# Antibody Fv variants against a sigma-70 region 4 domain protein

The target was the RNA polymerase sigma factor 70 region 4 type 2 domain-containing protein from Mycobacteriaceae.

Target sequence (residues cited without a prefix): MVPSGGADQVKGALTQLSGRYRAMIYRSYYLGWTTAQIAADLGIDDDTVKGELHDALCALRAGLRSGAAQA

Starting Fv (heavy chain H: and light chain L:, each numbered sequentially): VH: QVQLVQSGAEVAKPGTSVKLSCKASGYTFTSYAMQWVKQRPGQGLEWIGTIYPGSGNTGYAQKFQGKATLTADKSSKTVYMHLSSLASEDSAVYYCARDDFDGDSAMAYWGQGTSVTVSS VL: DIVMTQSHLSMSTSLGDPVSITCKASQDIVNLLAWYQQKPGQSPRRLIYSASKRDIGVPDRFTGSGAGTDFTFTISSVQAEDLAVYYCQQSDDSTLTFGGGTKLEIK

In silico complex, binder last:
């Protein structure tokens, strides 16, 4: 398995998430933004971002387990 | 530079199927999701579904589950949409559009559309 | 599904006048909203994403505002080439949905 295959599985799982969860993960993981920067960009408070980012990462992890079990 | 070129117009009889294509160029095909959108004559835009060619993962609007099936061919950089059991309400223009991984899932690049006409 | 409502099916305006098109979401979508322009016989073109961010090459007269459930798309000074249907689209959900469209007519 090539490293890009693992990145493809993550991006594939992101496609199946809500756009809000994807927006959180993209800004945090791919852009390296703080929760305060994400909050300012999305127009919501920082504590909401912390909670939703946590939930988004849990949903991503669940999607990766489902995809792996089916493979 | 990004270009999505869709297959030509289709005329089909009710109860048959059709397979539409969207050939991508100007970017890394496996790195971006592809969306499909329906527009009936004189009507608004309706989201059908998405495919991520890098993994083959798909998602569909509930209305199109069982009607549309999305697949991708990495070697030809082409996404296909199969429409089954064609009926008059399937007569429309169908667009492919590239999803941006900027986190907002808006469709920045659109194909030219493929017209499907279902007639008896 | 998140219902996107554009209350005006069409709007008529004069060249040079401002116009605003509204879009309401059935639930809070934060700022995850895009605006598209579709000119007659053409594919849609994205103008605005993330509620207020202009795409590259989109003139300054096009602006977007709003968050939560209520969004506005504004053309500050309407030009002849702005004859089109304008759609909002939410991306907060995994199922994407569009508003019904607002046709801008120029007197």
């Amino acid at each position: 398995m090539v490293p890009s295959g693992g990145a493809d599985q993550v991006k594939g799982a992101l496609t199946q998430l809500s756009g809000r969860y994807r927006a959180m993960i993209y800004r945090s993981y791919y852009l390296g933004w703080t929760t305060a920067q994400i909050a300012a960009d999305l127009g919501i408070d920082d504590d909401t971002v912390k909670g939703e980012l946590h939930d988004a990462l849990c949903a991503l992890r669940a999607g990766l387990r489902s995809g792996a079990a089916q493979a | 530079q990004v270009q999505l070129v869709q297959s030509g117009a289709e005329v089909a009889k009710p109860g048959t199927s059709v397979k539409l294509s969207c050939k991508a160029s100007g970017y890394t095909f496996t790195s971006y999701a592809m969306q499909w959108v329906k527009q009936r004559p004189g009507q608004g835009l309706e989201w059908i579904g998405t495919i991520y060619p890098g993994s083959g993962n798909t998602g569909y609007a509930q209305k199109f589950q069982g009607k549309a099936t999305l697949t991708a061919d990495k070697s030809s950089k082409t996404v296909y949409m199969h429409l089954s059991s064609l009926a008059s309400e399937d007569s429309a223009v169908y667009y492919c559009a590239r999803d941006d991984f900027d986190g907002d899932s808006a469709m920045a690049y659109w194909g030219q559309g493929t017209s499907v006409t279902v007639s008896s | 599904d998140i219902v996107m409502t554009q209350s005006h099916l069409s709007m008529s305006t004069s060249l040079g006048d401002p116009v605003s098109i509204t879009c309401k979401a059935s639930q809070d979508i934060v700022n995850l909203l895009a605006w598209y322009q579709q000119k007659p016989g053409q594919s849609p073109r994205r103008l605005i994403y993330s509620a207020s961010k202009r795409d590259i090459g989109v003139p300054d007269r096009f602006t977007g505002s709003g968050a939560g459930t209520d969004f506005t798309f504004t053309i500050s000074s309407v030009q002849a080439e702005d004859l089109a249907v304008y759609y909002c689209q939410q991306s907060d959900d995994s199922t994407l949905t569009f508003g019904g469209g607002t046709k801008l007519e120029i007197k």

All structures and binding outcomes here came from prediction, and none was measured.

## F to Y at position H:101

This variant's predicted affinity sank below that of its parent, the starting Fv. H:F101 in CDR-H3 had rested against target K11, and the tyrosine kept that contact while also reaching Y26. The contacts did not explain the decline, though the added hydroxyl may have been costly to bury. Phenylalanine stayed.

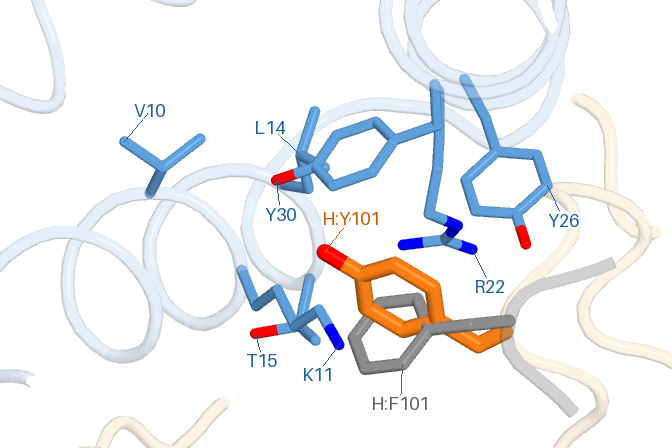
F (gray) to Y (orange) at position H:101, with target residues including K11, T15 and Y26 in blue. Here and below, any dashes link polar atoms that lie close in one sampled model; the description keeps to bonds found in a majority of the models.

## N to K at position L:31

This mutation boosted predicted affinity for the target. L:N31 in CDR-L1 had hydrogen-bonded to the backbone of D41 and leaned on L42, whereas lysine kept only the L42 contact. A lost bond does not explain a gain, but a positive charge near acidic D41 may have helped. L:K31 was carried into the new parent.

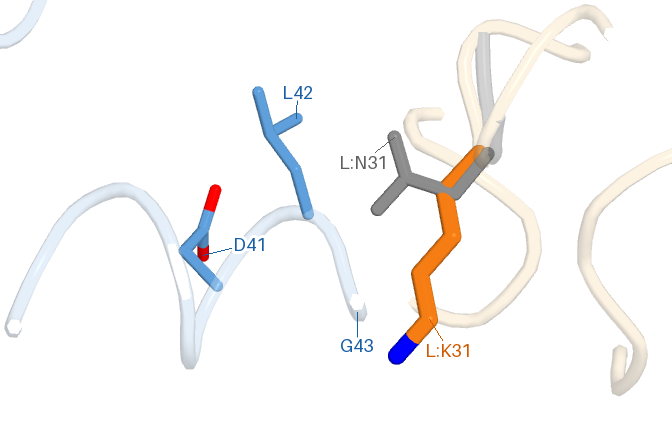
N to K at position L:31, beside target D41, L42 and G43.

## S to I at position H:55

S to I at position H:55 improved modelled binding. The CDR-H2 serine had only grazed D8 and G12, while isoleucine settled against both, and nearby H:Y52 gained a hydrogen bond to D8. Glycine leaves a helix surface exposed, so a larger nonpolar side chain probably covered G12 better. H:I55 joined the parent.

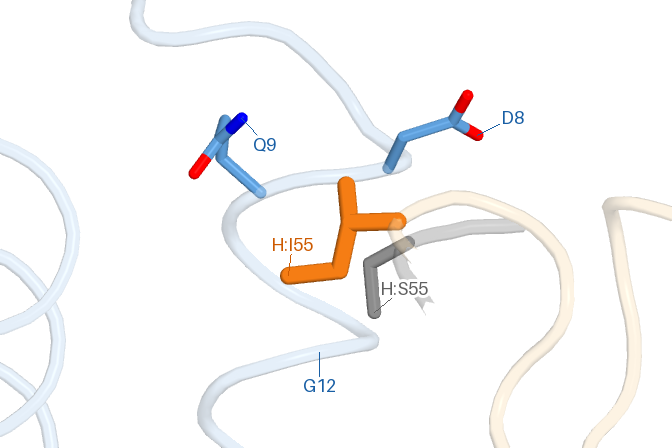
S to I at position H:55, beside target D8, Q9 and G12.

## N to L at position H:57 and D to E at position L:92

Taken together, these mutations appeared to disfavor binding strongly in the prediction. Leucine still touched G12 but could not make the hydrogen bonds from H:N57 to T15 and the G12 backbone, and H:I55 slipped off G12.

In CDR-L3, glutamate kept the backbone bond to G19 and still lay against R20, but lost the salt bridge and backbone bond that L:D92 had made with that arginine. L:D28 formed a salt bridge to R20 instead. Either site could have contributed, and neither mutation was kept.

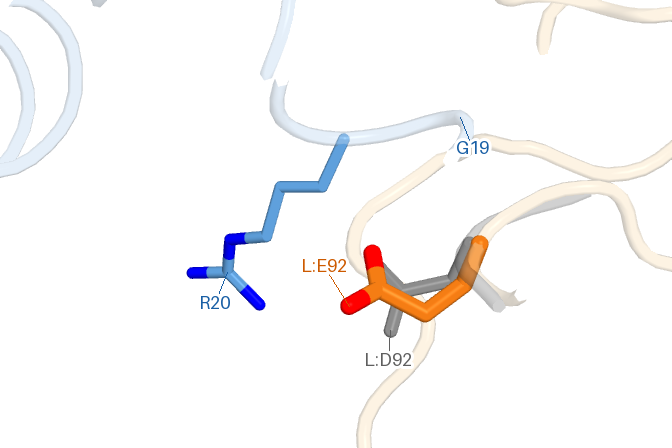
D to E at position L:92 in the double variant, with target G19 and R20.

## D to E at position L:92

D to E at position L:92 alone impaired predicted binding, though less than the pair had, suggesting that leucine at H:57 had added to the damage. This time glutamate preserved the aspartate's contacts with G19 and R20, including the salt bridge.

The changes lay around it. H:S105 lost its hydrogen bond to R22, L:D28 traded its backbone bond to R20 for a salt bridge, and L:V30 moved from I44 to L42. The longer acidic side chain may have unsettled its neighbors. The parent was unchanged.

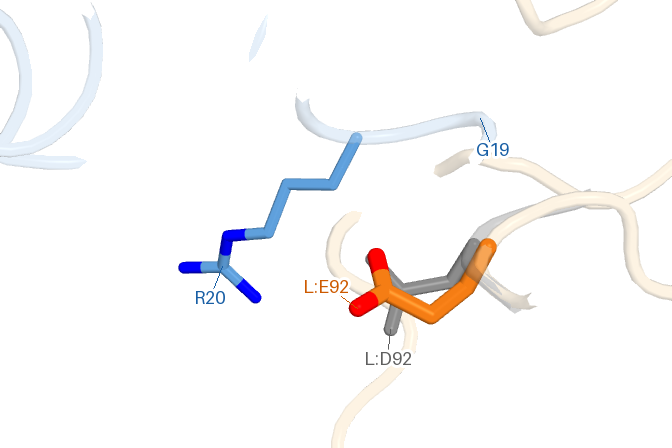
D to E at position L:92 alone, with target G19 and R20.

## S to N at position L:94

This variant's predicted affinity stayed about level with the parent's. Serine had skimmed L17, S18 and G19, and asparagine was similarly loose while also brushing Q16. Neighboring L:D93 gained a backbone hydrogen bond with G19, without evident benefit. The position seemed peripheral, and serine was retained.

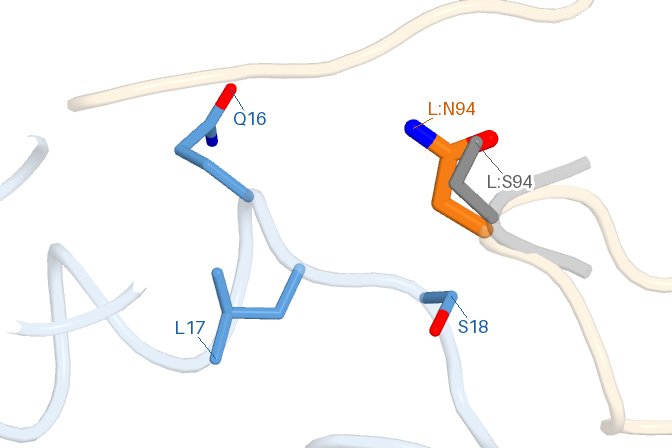
S to N at position L:94, near target Q16, L17 and S18.

## F to Y at position H:101 and V to N at position L:30

These mutations severely compromised computed affinity. In this parent H:F101 touched K11 and T15. Tyrosine kept K11 but left T15 for Y26 and Y30, hydrogen-bonding to the latter, while H:Y52 lost its bond to D8.

L:V30 had fitted against R20 and I44, which asparagine hardly reached. Losing that nonpolar contact may have compounded the earlier tyrosine penalty, although the L:30 mutation was never tested alone. Both were dropped.

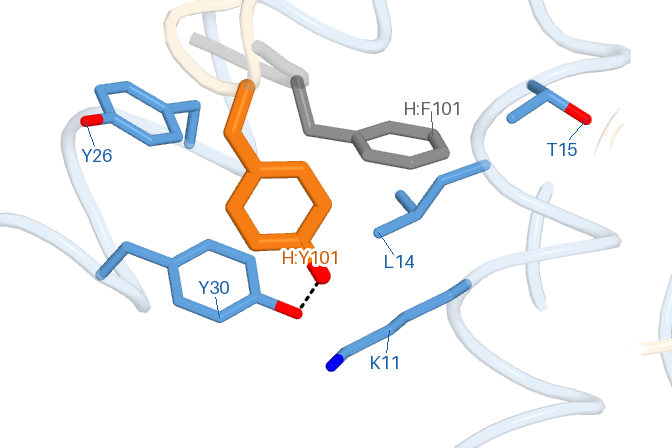
F to Y at position H:101 in the double variant, with target K11, L14, T15, Y26 and Y30.

## Y to H at position H:52

Y to H at position H:52 greatly weakened predicted binding. The CDR-H2 tyrosine had lain along D8, K11, G12 and T15 and hydrogen-bonded to D8. Histidine lost D8 while holding the rest, and H:I55 also lost its contact with D8.

New hydrogen bonds to D8 from H:T30 and H:S31 did not compensate. Tyrosine's longer aromatic side chain probably spanned this helix face better, and it stayed.

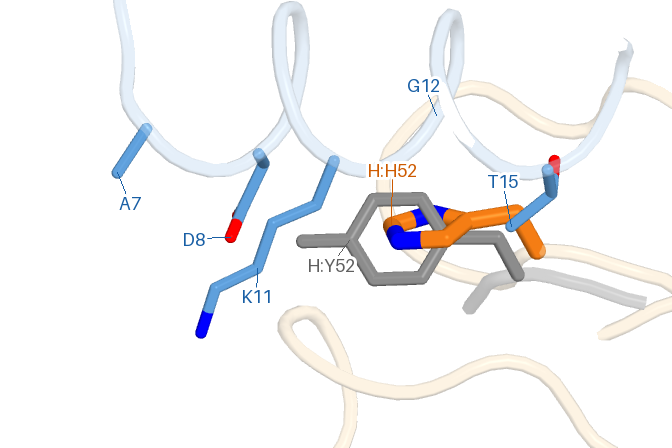
Y to H at position H:52, along target D8, K11, G12 and T15.

## F to I at position H:101

Taken on its own, F to I at position H:101 appeared roughly binding-neutral in the model. Isoleucine maintained the contacts with K11 and T15 and added L14. This suggested that nonpolar bulk mattered more here than an aromatic ring. With no clear gain, the parent kept phenylalanine.

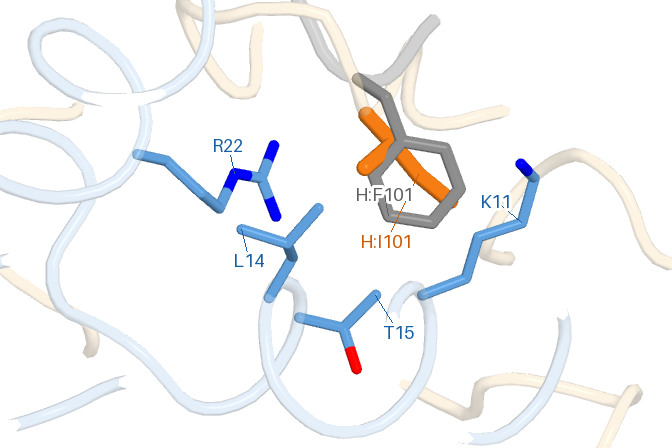
F to I at position H:101, with target K11, L14, T15 and R22.

## T to R at position H:30 and Y to K at position H:52

This pair sharply impaired predicted binding to the target. Arginine in CDR-H1 made a salt bridge with D8, which threonine had scarcely touched. Lysine, however, gave up the tyrosine's hold on D8, K11 and G12 and lay against T15 and Q16.

H:I55 also shifted from D8 and G12 to Q16, and H:N57 lost its bond to G12. Given the histidine result, removing H:Y52 was the likelier cause, though the pair was not separated. Neither mutation was kept.

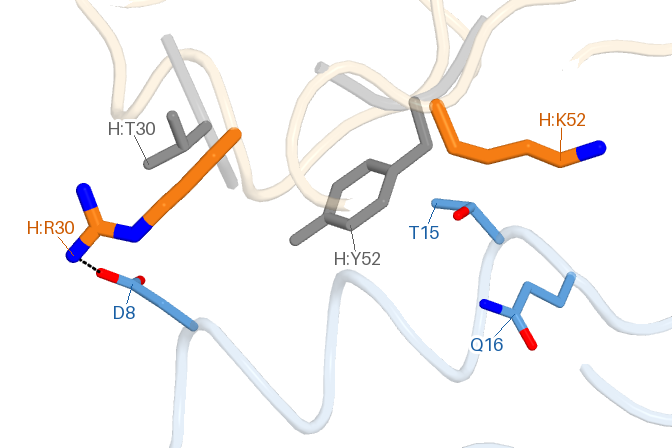
T to R at position H:30 and Y to K at position H:52, with the parent overlaid on the new pose near target D8, T15 and Q16.

## D to Y at position L:92

This variant's computed affinity remained close to the parent's. Tyrosine lost the salt bridge but still lay against R20 and kept the backbone hydrogen bonds with G19 and R20. L:D28 lost its backbone bond to R20, as it had with glutamate, so that loss alone was unlikely to explain the glutamate penalty.

The charge at L:92 seemed dispensable, perhaps because an aromatic ring can also sit favorably against arginine. Aspartate was retained.

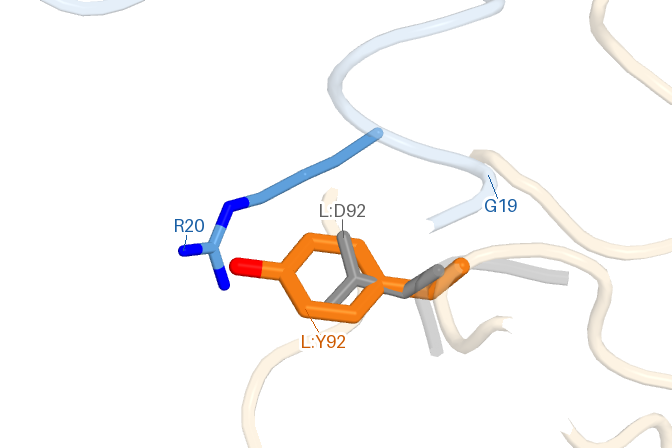
D to Y at position L:92, with target G19 and R20.

## F to S at position H:101

This mutation cut predicted affinity steeply. The phenylalanine's contacts with K11 and T15 disappeared, leaving serine with a hydrogen bond from its backbone to Y26. Alongside the tolerated isoleucine and the disfavored tyrosine, this pointed to a need for a bulky, fully nonpolar side chain. Serine was not adopted.

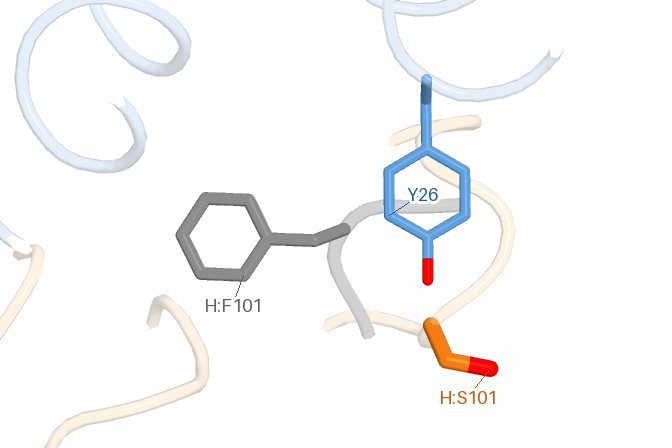
F to S at position H:101, with the parent overlaid on the new pose near target Y26.

## T to S at position H:58 and G to D at position H:103

Together, these mutations improved predicted binding. Serine lost the threonine's backbone hydrogen bond to Q16. H:G103 had brushed G19, R22, A23 and Y26, whereas aspartate made no lasting target contact, so the mutated residues' own contacts did not explain the gain.

Elsewhere, H:F101 moved from K11 to Y26, L:K31 bonded to the D41 backbone, and L:D93 gained a backbone bond with G19. A resettled CDR-H3, or attraction to the target's arginines, may have helped, but neither mutation could be credited separately. Both entered the parent.

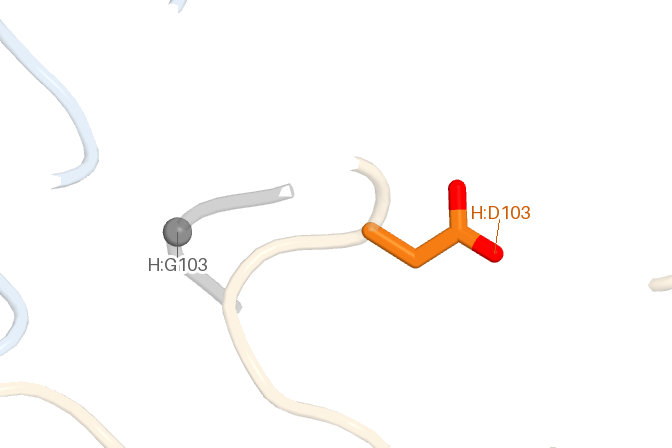
G to D at position H:103, with the previous parent overlaid on the new pose and no target residue close enough to draw.

## D to N at position H:104 and D to F at position L:92

Taken as a pair, these mutations appeared to disfavor modelled binding. H:D104 had formed a salt bridge with R27, while asparagine found no stable partner. Phenylalanine at L:92 kept the backbone bonds and contact with R20 but lost that salt bridge.

H:D99 gained a salt bridge with R22, which was not enough. Since tyrosine had been tolerated at L:92, the lost charge at H:104 was the more plausible cause, though it was not isolated. Both aspartates stayed.

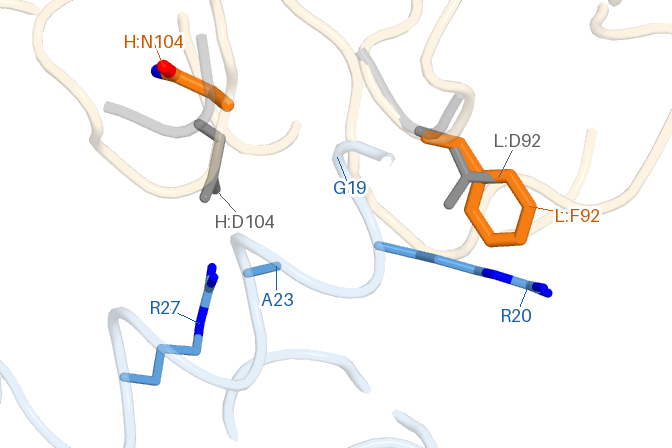
D to N at position H:104 and D to F at position L:92, with target G19, R20, A23 and R27.

## I to P at position L:29

I to P at position L:29 impaired predicted binding to the target. Isoleucine had made only glancing contact with R20, and proline made no steady contact at all. Nearby L:K31 lost its hydrogen bond to the D41 backbone. Proline restricts backbone geometry and may have distorted CDR-L1. It was not kept.

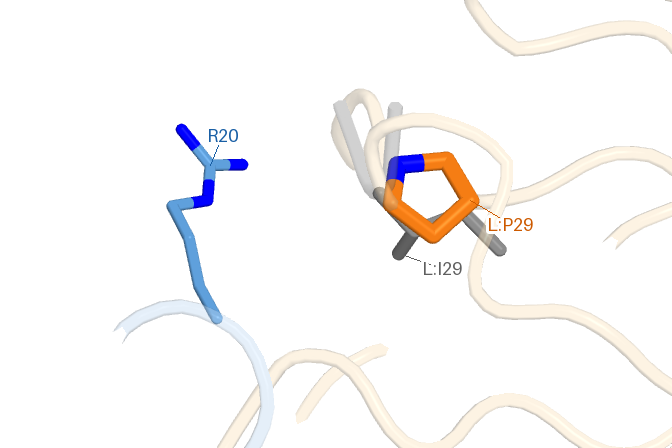
I to P at position L:29, near target R20.

## The final design and what the predictions favored

The best design combined N to K at position L:31, S to I at position H:55, T to S at position H:58 and G to D at position H:103. It was predicted to bind far better than the starting Fv, with a confidently modelled interface.

Final Fv: VH: QVQLVQSGAEVAKPGTSVKLSCKASGYTFTSYAMQWVKQRPGQGLEWIGTIYPGIGNSGYAQKFQGKATLTADKSSKTVYMHLSSLASEDSAVYYCARDDFDDDSAMAYWGQGTSVTVSS VL: DIVMTQSHLSMSTSLGDPVSITCKASQDIVKLLAWYQQKPGQSPRRLIYSASKRDIGVPDRFTGSGAGTDFTFTISSVQAEDLAVYYCQQSDDSTLTFGGGTKLEIK

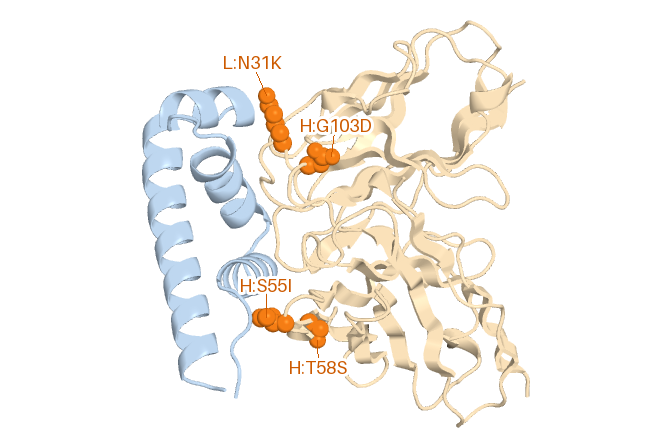
The final complex, with the target pale blue, the binder pale orange and the mutated side chains as orange spheres.

Along the target helix from D8 to T15, the predictions favored tyrosine at H:52, nonpolar isoleucine at H:55 and probably a hydrogen-bonding asparagine at H:57. H:101, which finished against L14, R22, Y26 and Y30, did best with a bulky hydrophobe, either phenylalanine or isoleucine. An acid at H:104 facing R27 also seemed preferred, while H:S58 and H:D103 were supported only as a pair.

Around G19 and R20, the predictions favored aspartate or tyrosine at L:92, bonded through the backbone, and probably a nonpolar residue at L:30. Near D41, they preferred lysine to asparagine at L:31.

They argued against histidine at H:52, serine or tyrosine at H:101, glutamate at L:92 and proline at L:29, and probably against lysine at H:52. New hydrogen bonds or salt bridges did not rescue variants that loosened the fit of CDR-H2 against D8 and G12.